A minibinder against an HPr domain-containing protein

The starting design was an 87-residue minibinder that laid a beta sheet and its adjoining loops against helices and loops of an HPr domain-containing protein from Eubacteriales. Every structure and binding effect described here was computed, not measured.

Target sequence: MKKTMNIRFESVDMVEKFSREIADFKGEFDLISGRKTIDARSFLGIFSLDLSRPLVLNAVTDDARAFDVFSYYQV

Starting binder: SSNVSVKAFIDGELVVFDELPDVDVELEDGIVTITLNGKEFTEEYEDGVDLKFEFEVDGKTVTVMFSPENRVALMKVGKNYFQVVIN

Predicted structure:
């Protein structure tokens, strides 16, 4: 299953929570800001992006529970 | 020298405001050099290997989480974080 959604992190605590929640999901998860793409599982990679704006999450996974987790961050 | 972009998270929340630290970060020959408020600190790094280190400035502990691959340093001082992106 492949889905794309807009997400936003408003705090360091949100990024930390997101990183813990997706650590054990199988699949490929990319975060995109403009021309920059990073592995969404990389905590420090997320902080290389402009967090003042929504980010694009591209998710490829068979675990439907992942999309329930992502919905919390969706804008 | 490197061009950096700095954003602050005060008590964990992202803020856009005018009181940012005077910081620069340079990467050269496997050495990261951080200049903070006129004081210089260096650390060795390997490409693809994230580092965590600490130093003291003006009686405060600065904790740095550095990613050479992502060209970012996340600097923690007390409850505040400074996101330093190395352009």
């Amino acid at each position: 299953m492949k889905k794309t959604m807009n997400i936003r992190f408003e705090s360091v605590d949100m990024v930390e929570k997101f990183s813990r929640e997706i650590a054990d999901f199988k699949g490929e998860f990319d975060l995109i800001s403009g021309r920059k793409t990073i592995d969404a599982r990389s905590f420090l990679g997320i902080f290389s992006l402009d967090l003042s704006r929504p980010l694009v999450l591209n998710a490829v996974t068979d675990d439907a529970r992942a999309f329930d987790v992502f919905s919390y961050y969706q804008v | 020298s490197s061009n950096v972009s700095v954003k602050a998270f005060i008590d964990g929340e992202l803020v856009v405001f005018d009181e940012l630290p005077d910081v620069d970060v340079e990467l050269e020959d496997g050495i990261v050099t951080i200049t903070l408020n006129g004081k210089e600190f260096t650390e060795e790094y390997e490409d693809g290997v994230d580092l965590k280190f600490e130093f003291e400035v003006d009686g405060k502990t600065v904790t740095v989480m550095f990613s050479p691959e992502n060209r970012v340093a996340l600097m923690k001082v007390g409850k505040n974080y400074f996101q330093v992106v190395i352009n």

Binder M65, S67, V72 and L74 covered a hydrophobic helical patch formed by target F43, L44 and F47, while binder Q83 hydrogen-bonded to the backbone of target F47 and L49. Alongside, the binder loop carrying G12 and L14 paired with the backbone of target V12 and E10. Each mutant was made from, and compared with, the best design so far, called the reference.

The first mutant was G12L/V85T. Binder G12 had made a backbone hydrogen bond to target V12, and binder V85 had rested on target S48. With these swaps included, the binder was predicted to fall far short of the reference. The pose shifted, neither new residue held a steady contact, and the bonds to target E10 and D50 disappeared, while binder Y81 reached target E16 and F43. Leucine may have crowded the backbone pairing, though neither swap was tested alone.

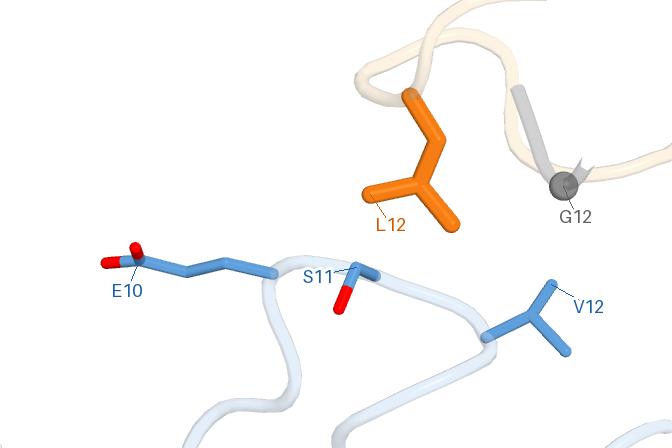
G12L near target E10, S11 and V12, with the old binder laid onto the new pose, the old side chain gray, the new one orange and target residues blue. In every panel, a dashed line is a polar contact in that particular model; the text goes by what most predictions agree on, which may be fewer bonds.

F9D/E13S changed binder F9, which had packed from the first strand against target S11, V12 and F47, and a loop glutamate that grazed target E10 and S11. The modelled complex was likely far looser than with the reference. No reliable pose emerged. Burying a charged aspartate among hydrophobic groups would plausibly be costly.

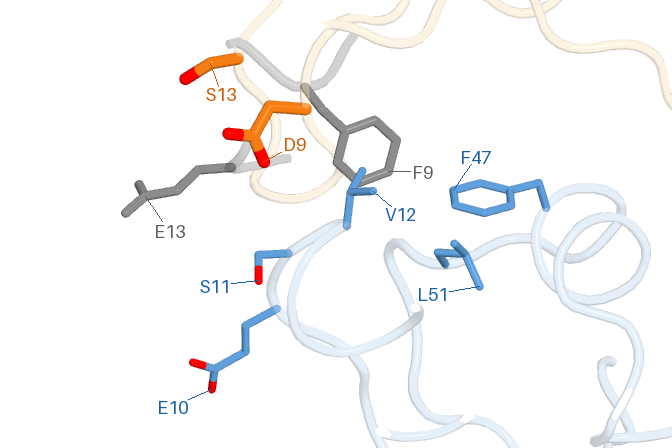
F9D/E13S with target E10, S11, V12, F47 and L51.

In K7S/S67L, the old lysine had formed a salt bridge with target D50, and the old serine had touched target L44. The pair was predicted to reduce affinity sharply, and the binder could not be placed with confidence. Either the missing charge or the added bulk against the helix could have contributed.

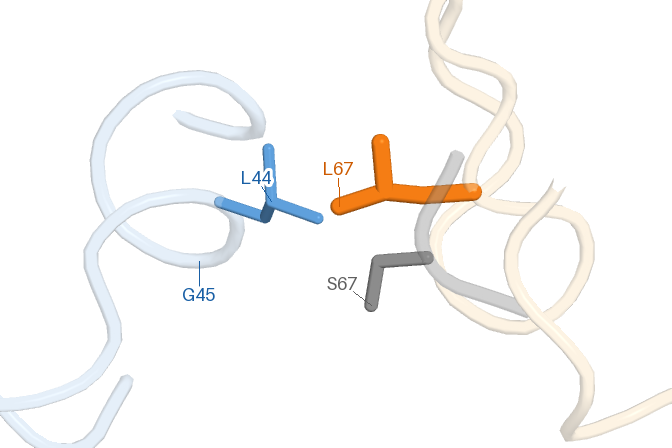
S67L beside target L44 and G45.

K7R/L14F changed the same lysine along with binder L14, which had touched target S52 and bonded to the backbone of target E10. Following these swaps, the binder was expected to bind about as tightly as the reference, which stayed in place. Arginine kept the salt bridge, and phenylalanine lay against target L51 and S52 but lost the backbone bond. Gains and losses may have cancelled.

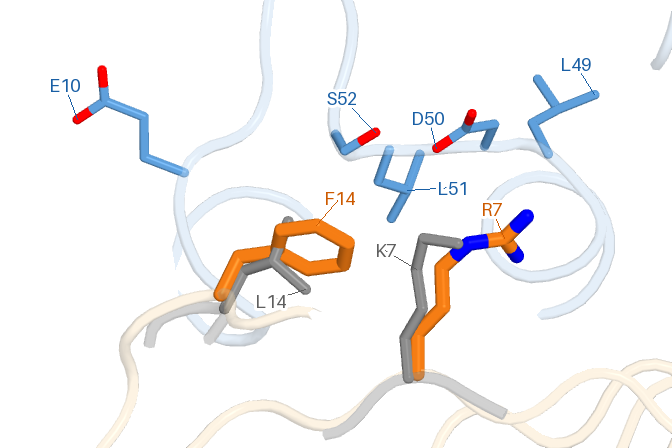
K7R/L14F with target E10, L49, D50, L51 and S52.

F9V/M65L replaced the ring that met target S11, V12 and F47 and the sheet methionine that covered target F43 and L44. Carrying both, the binder was predicted to underperform the reference by a wide margin. Its position became uncertain. Both swaps stayed hydrophobic, so the trouble probably lay in reach or shape.

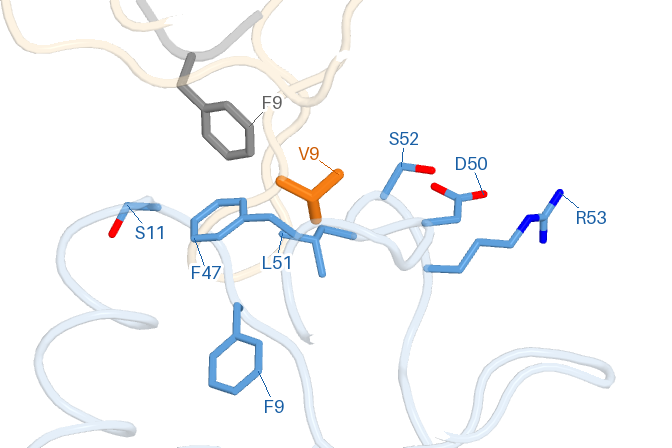
F9V laid onto the earlier pose, near target S11, F47 and L51.

L14Y put tyrosine at the loop position that had met target E10 and S52. The predicted complex was likely looser than with the reference. Tyrosine hydrogen-bonded to the backbone of target L49 and L51 and touched target D50, L51 and S52. However, the backbone bond to target E10 and the salt bridge were lost, and binder F9 slid off target V12 and F47. Satisfying the new hydroxyl may have pulled its neighbors out of place.

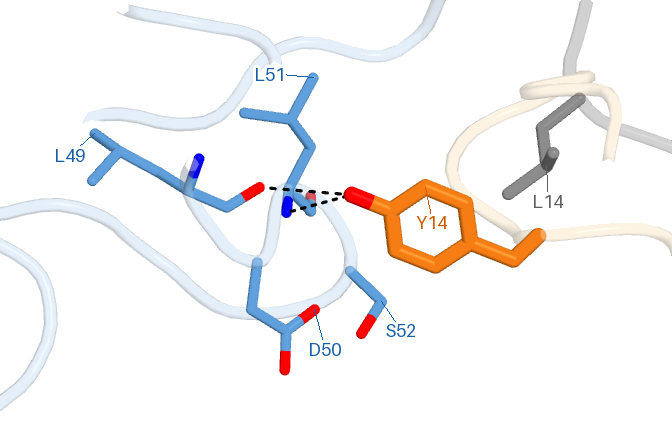
L14Y with target L49, D50, L51 and S52, the old binder laid onto the new pose.

F9Q changed only the ring lying against target S11, V12 and F47. It was predicted to reduce affinity greatly, and no dependable pose was found. Losing this phenylalanine was thus enough by itself, probably because a flexible polar amide cannot replace a broad nonpolar face.

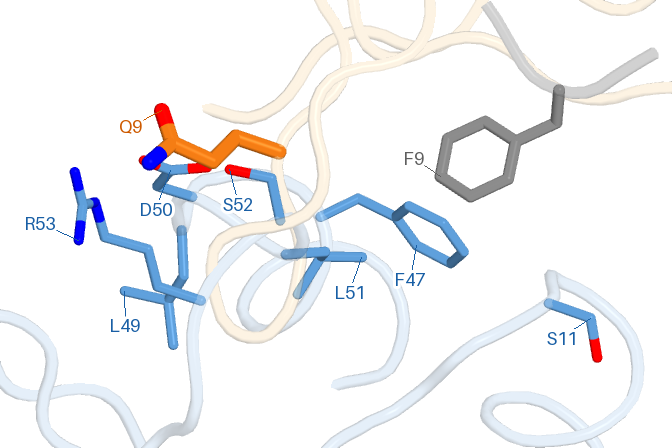
F9Q laid onto the earlier pose, near target S11, F47 and L51.

N70H altered a binder loop residue that had touched target G45. Following this swap, the binder was expected to bind more tightly, and it became the reference. Histidine kept that contact, reached target I38 and hydrogen-bonded to target S42, although binder L74 lost touch with target L44. The compact ring seemed to supply both packing surface and a well-placed polar atom.

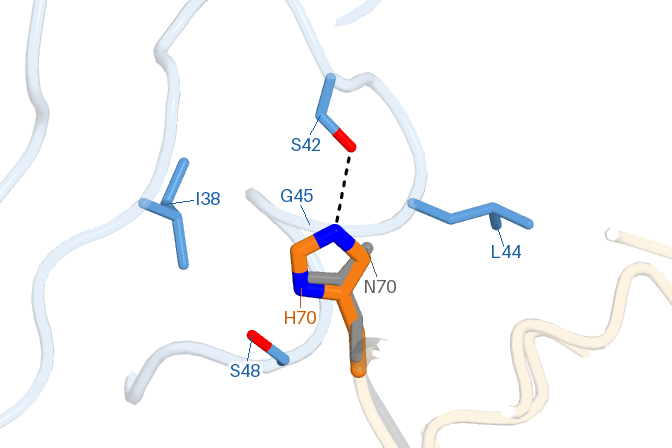
N70H among target I38, S42, L44, G45 and S48.

V72L/L74P changed one binder strand, where valine had contacted target L44, F47 and S48, and leucine target F43 and F47. With this pair present, the binder was predicted to trail the reference badly. No convincing pose remained. Proline lacks the backbone NH used in strand pairing and may have distorted the sheet, though its effect was not isolated.

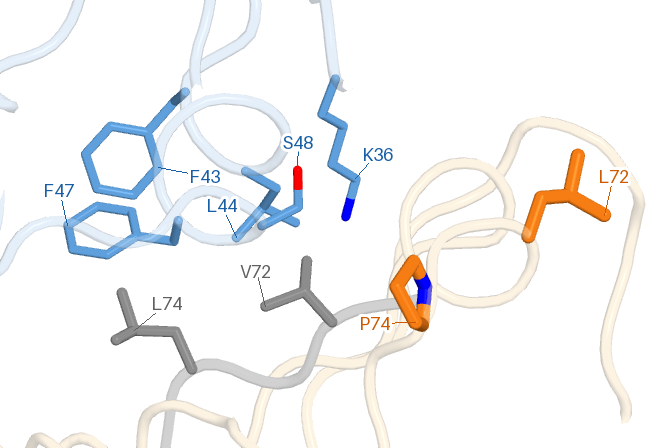
V72L/L74P laid onto the earlier pose, with target F43, L44, F47 and S48.

H70W replaced the histidine that touched target I38 and G45 and bonded to target S42. The computed complex was likely much looser than with the reference, and its arrangement was uncertain. Since asparagine and histidine both fitted here, tryptophan was probably too large.

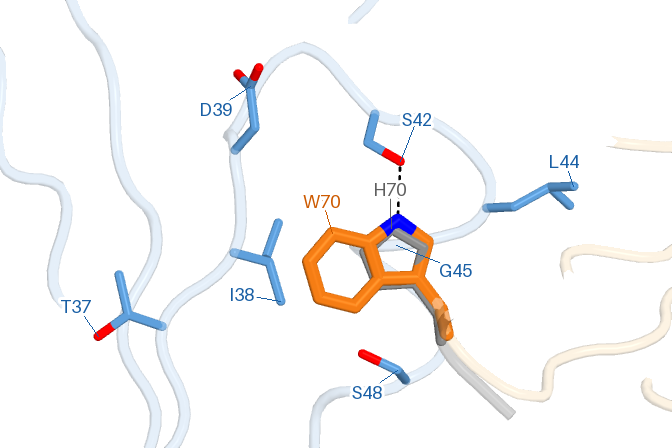
H70W near target I38, S42, L44 and G45.

In F66R/V85Y, both on strands, the phenylalanine had only brushed target L44, while the valine had sat against target S48. The pair was predicted to reduce affinity severely and gave no trustworthy pose. Arginine might have disturbed the binder's fold, or tyrosine might have crowded the target helix.

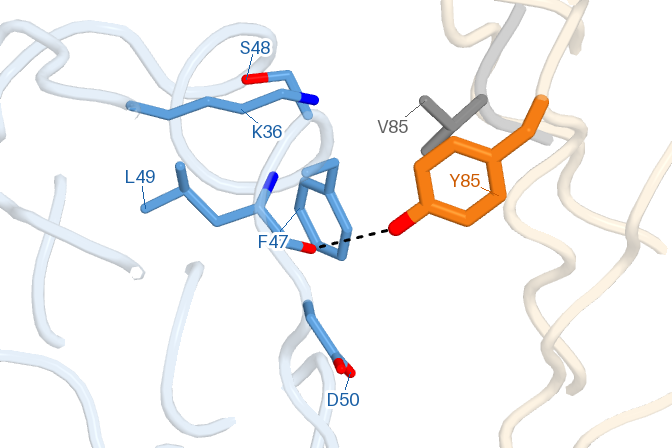
V85Y with target K36, F47, S48, L49 and D50.

K7Q/F17V replaced the lysine paired with target D50 and a loop residue with no steady target contact. After these swaps, the binder was expected to bind more tightly, and both joined N70H in the reference. Glutamine only grazed target D50 and S52, and valine made no lasting contact, but binder L14 gained target L51 and binder H70 gained target L44. The salt bridge appeared dispensable, though neither swap could be credited alone.

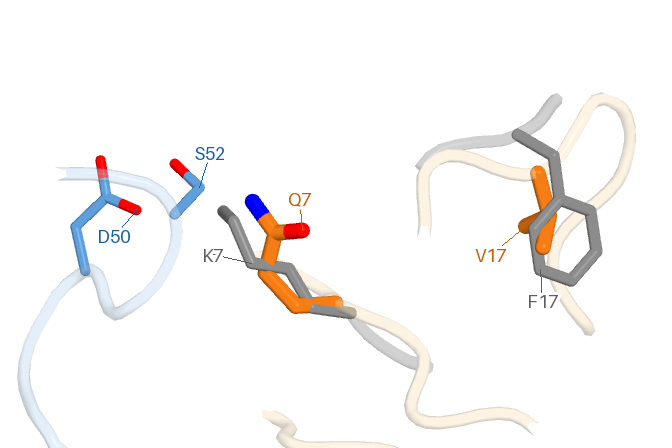
K7Q/F17V with target D50 and S52.

K52E reversed the charge of a binder strand residue that had no stable contact with the target. With it included, the binder was predicted to track the reference closely, and the swap was not kept. Glutamate made no steady contact either, so its charge was probably too remote to matter.

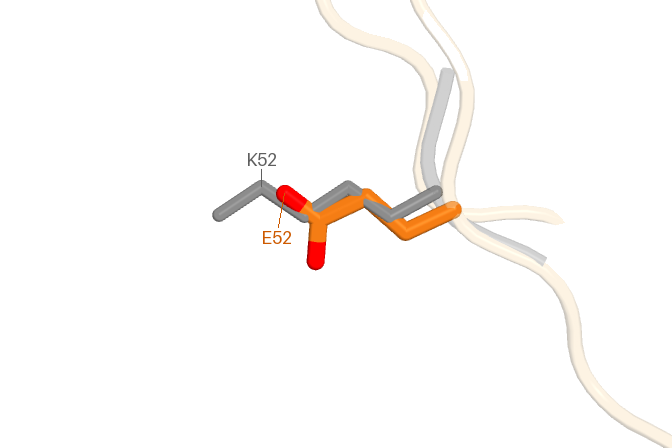
K52E, with no target residue close enough to draw.

A8V/F82L changed two strand residues, neither in steady contact with the target. The modelled complex was likely tighter than with the reference, and both swaps were carried forward. The new side chains also stayed off the target, so contacts did not explain the gain. Altered packing within the binder, next to its F9 and Q83, was one possibility.

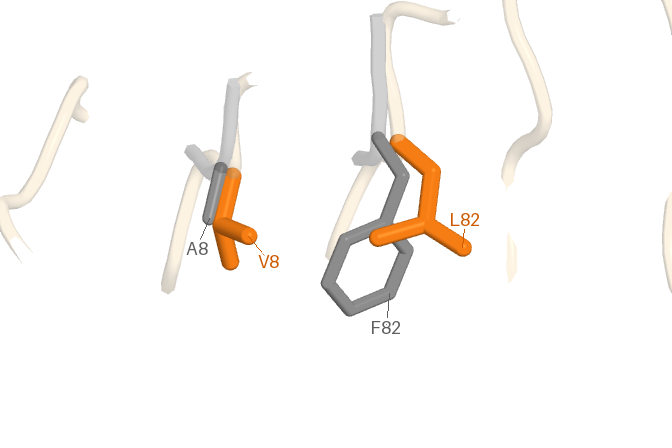
A8V/F82L, with no target residue near enough to show.

F9L/G12I replaced the ring against target S11, V12 and F47 and the glycine bonded to target V12. It was predicted to reduce affinity steeply. Leucine merely brushed target V12, while isoleucine spread over target F9 through V12 and L51. Both of the loop's backbone bonds vanished, and binder D11 approached the like-charged target D50. The new packing apparently could not repay these costs.

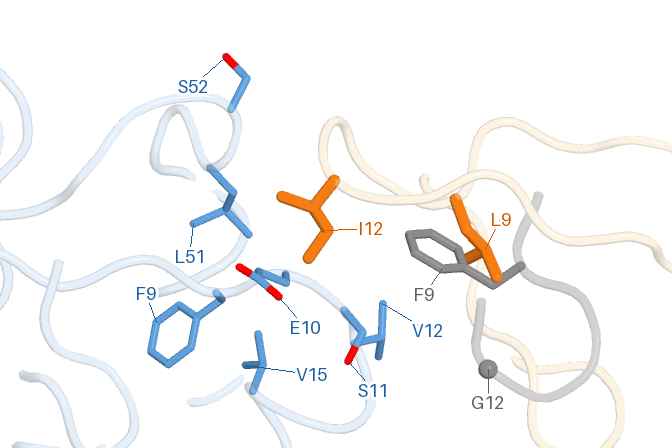
F9L/G12I near target E10, S11, V12 and L51, the old binder laid onto the new pose.

V72A/L74F shrank the valine over target L44, F47 and S48 and enlarged the leucine over target F43 and F47. Following these swaps, the binder was expected to bind less tightly than the reference. Alanine retained only target S48, while phenylalanine kept both aromatic partners and added target V12. Thinner coverage of the helix may have outweighed that addition.

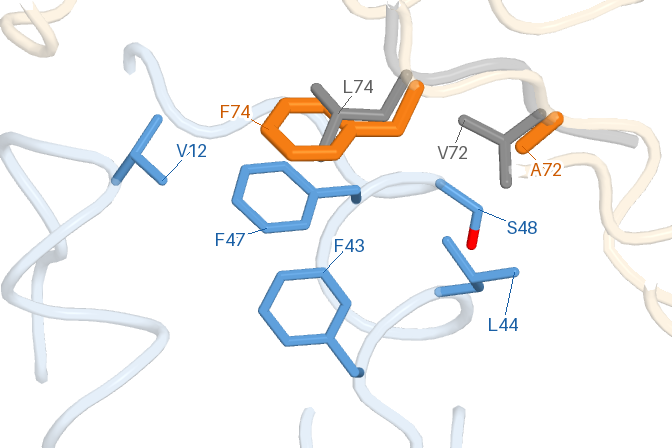
V72A/L74F with target V12, F43, L44, F47 and S48.

E13R/D50E changed two binder loop residues: the glutamate had skimmed target E10 and S11, and the aspartate had leaned on target L44. With both included, the binder was predicted to stay level with the reference, which was retained. The new residues made much the same contacts, suggesting tolerant positions, although binder H70 lost target L44.

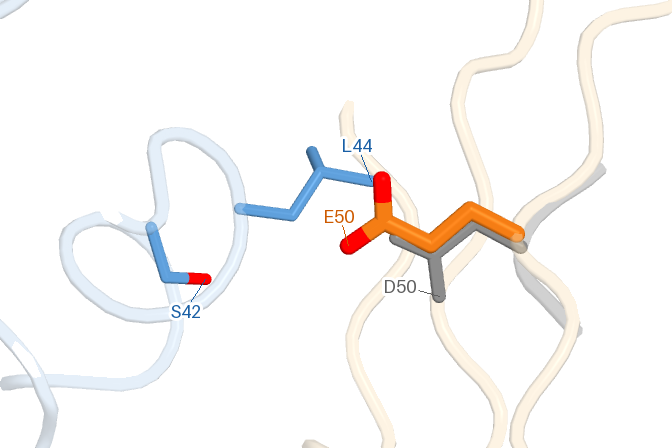
Binder swap D50E beside target S42 and L44.

The best design overall carried K7Q/A8V/F17V/N70H/F82L and was predicted to bind far better than the start. In its confidently modelled interface, binder Q7 hydrogen-bonded to target D50 and S52.

Final binder: SSNVSVQVFIDGELVVVDELPDVDVELEDGIVTITLNGKEFTEEYEDGVDLKFEFEVDGKTVTVMFSPEHRVALMKVGKNYLQVVIN

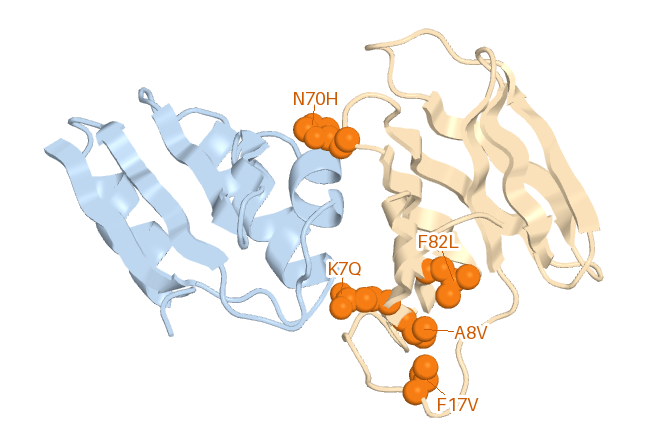
The whole final complex, with the target pale blue, the binder pale orange and side chains that differ from the start as orange spheres.

Against this target, the predictions favored a hydrophobic sheet face, with binder M65, V72 and L74 covering target F43, L44 and F47. Small residues at binder 67 and 85 flanked it, and binder Q83 bonded to the target backbone. They also favored phenylalanine at binder 9, between target V12 and F47, and a loop with G12 and L14 that preserved backbone pairing with target V12 and E10. Histidine suited binder 70 beside target I38 and S42, while a neutral polar side chain sufficed at binder 7. Off the interface, the preferred design had V8, V17 and L82, whose separate contributions remained unknown.

The predictions argued against replacing binder F9, or placing tryptophan at binder 70 or tyrosine at binder 14. On the weaker evidence of paired swaps, they also disfavored bulk at binder 12, 67 or 85, alanine at 72, and proline at 74 or arginine at 66 within the sheet. Mutants that gained contacts while giving up central packing on target F47 were consistently predicted to bind less well.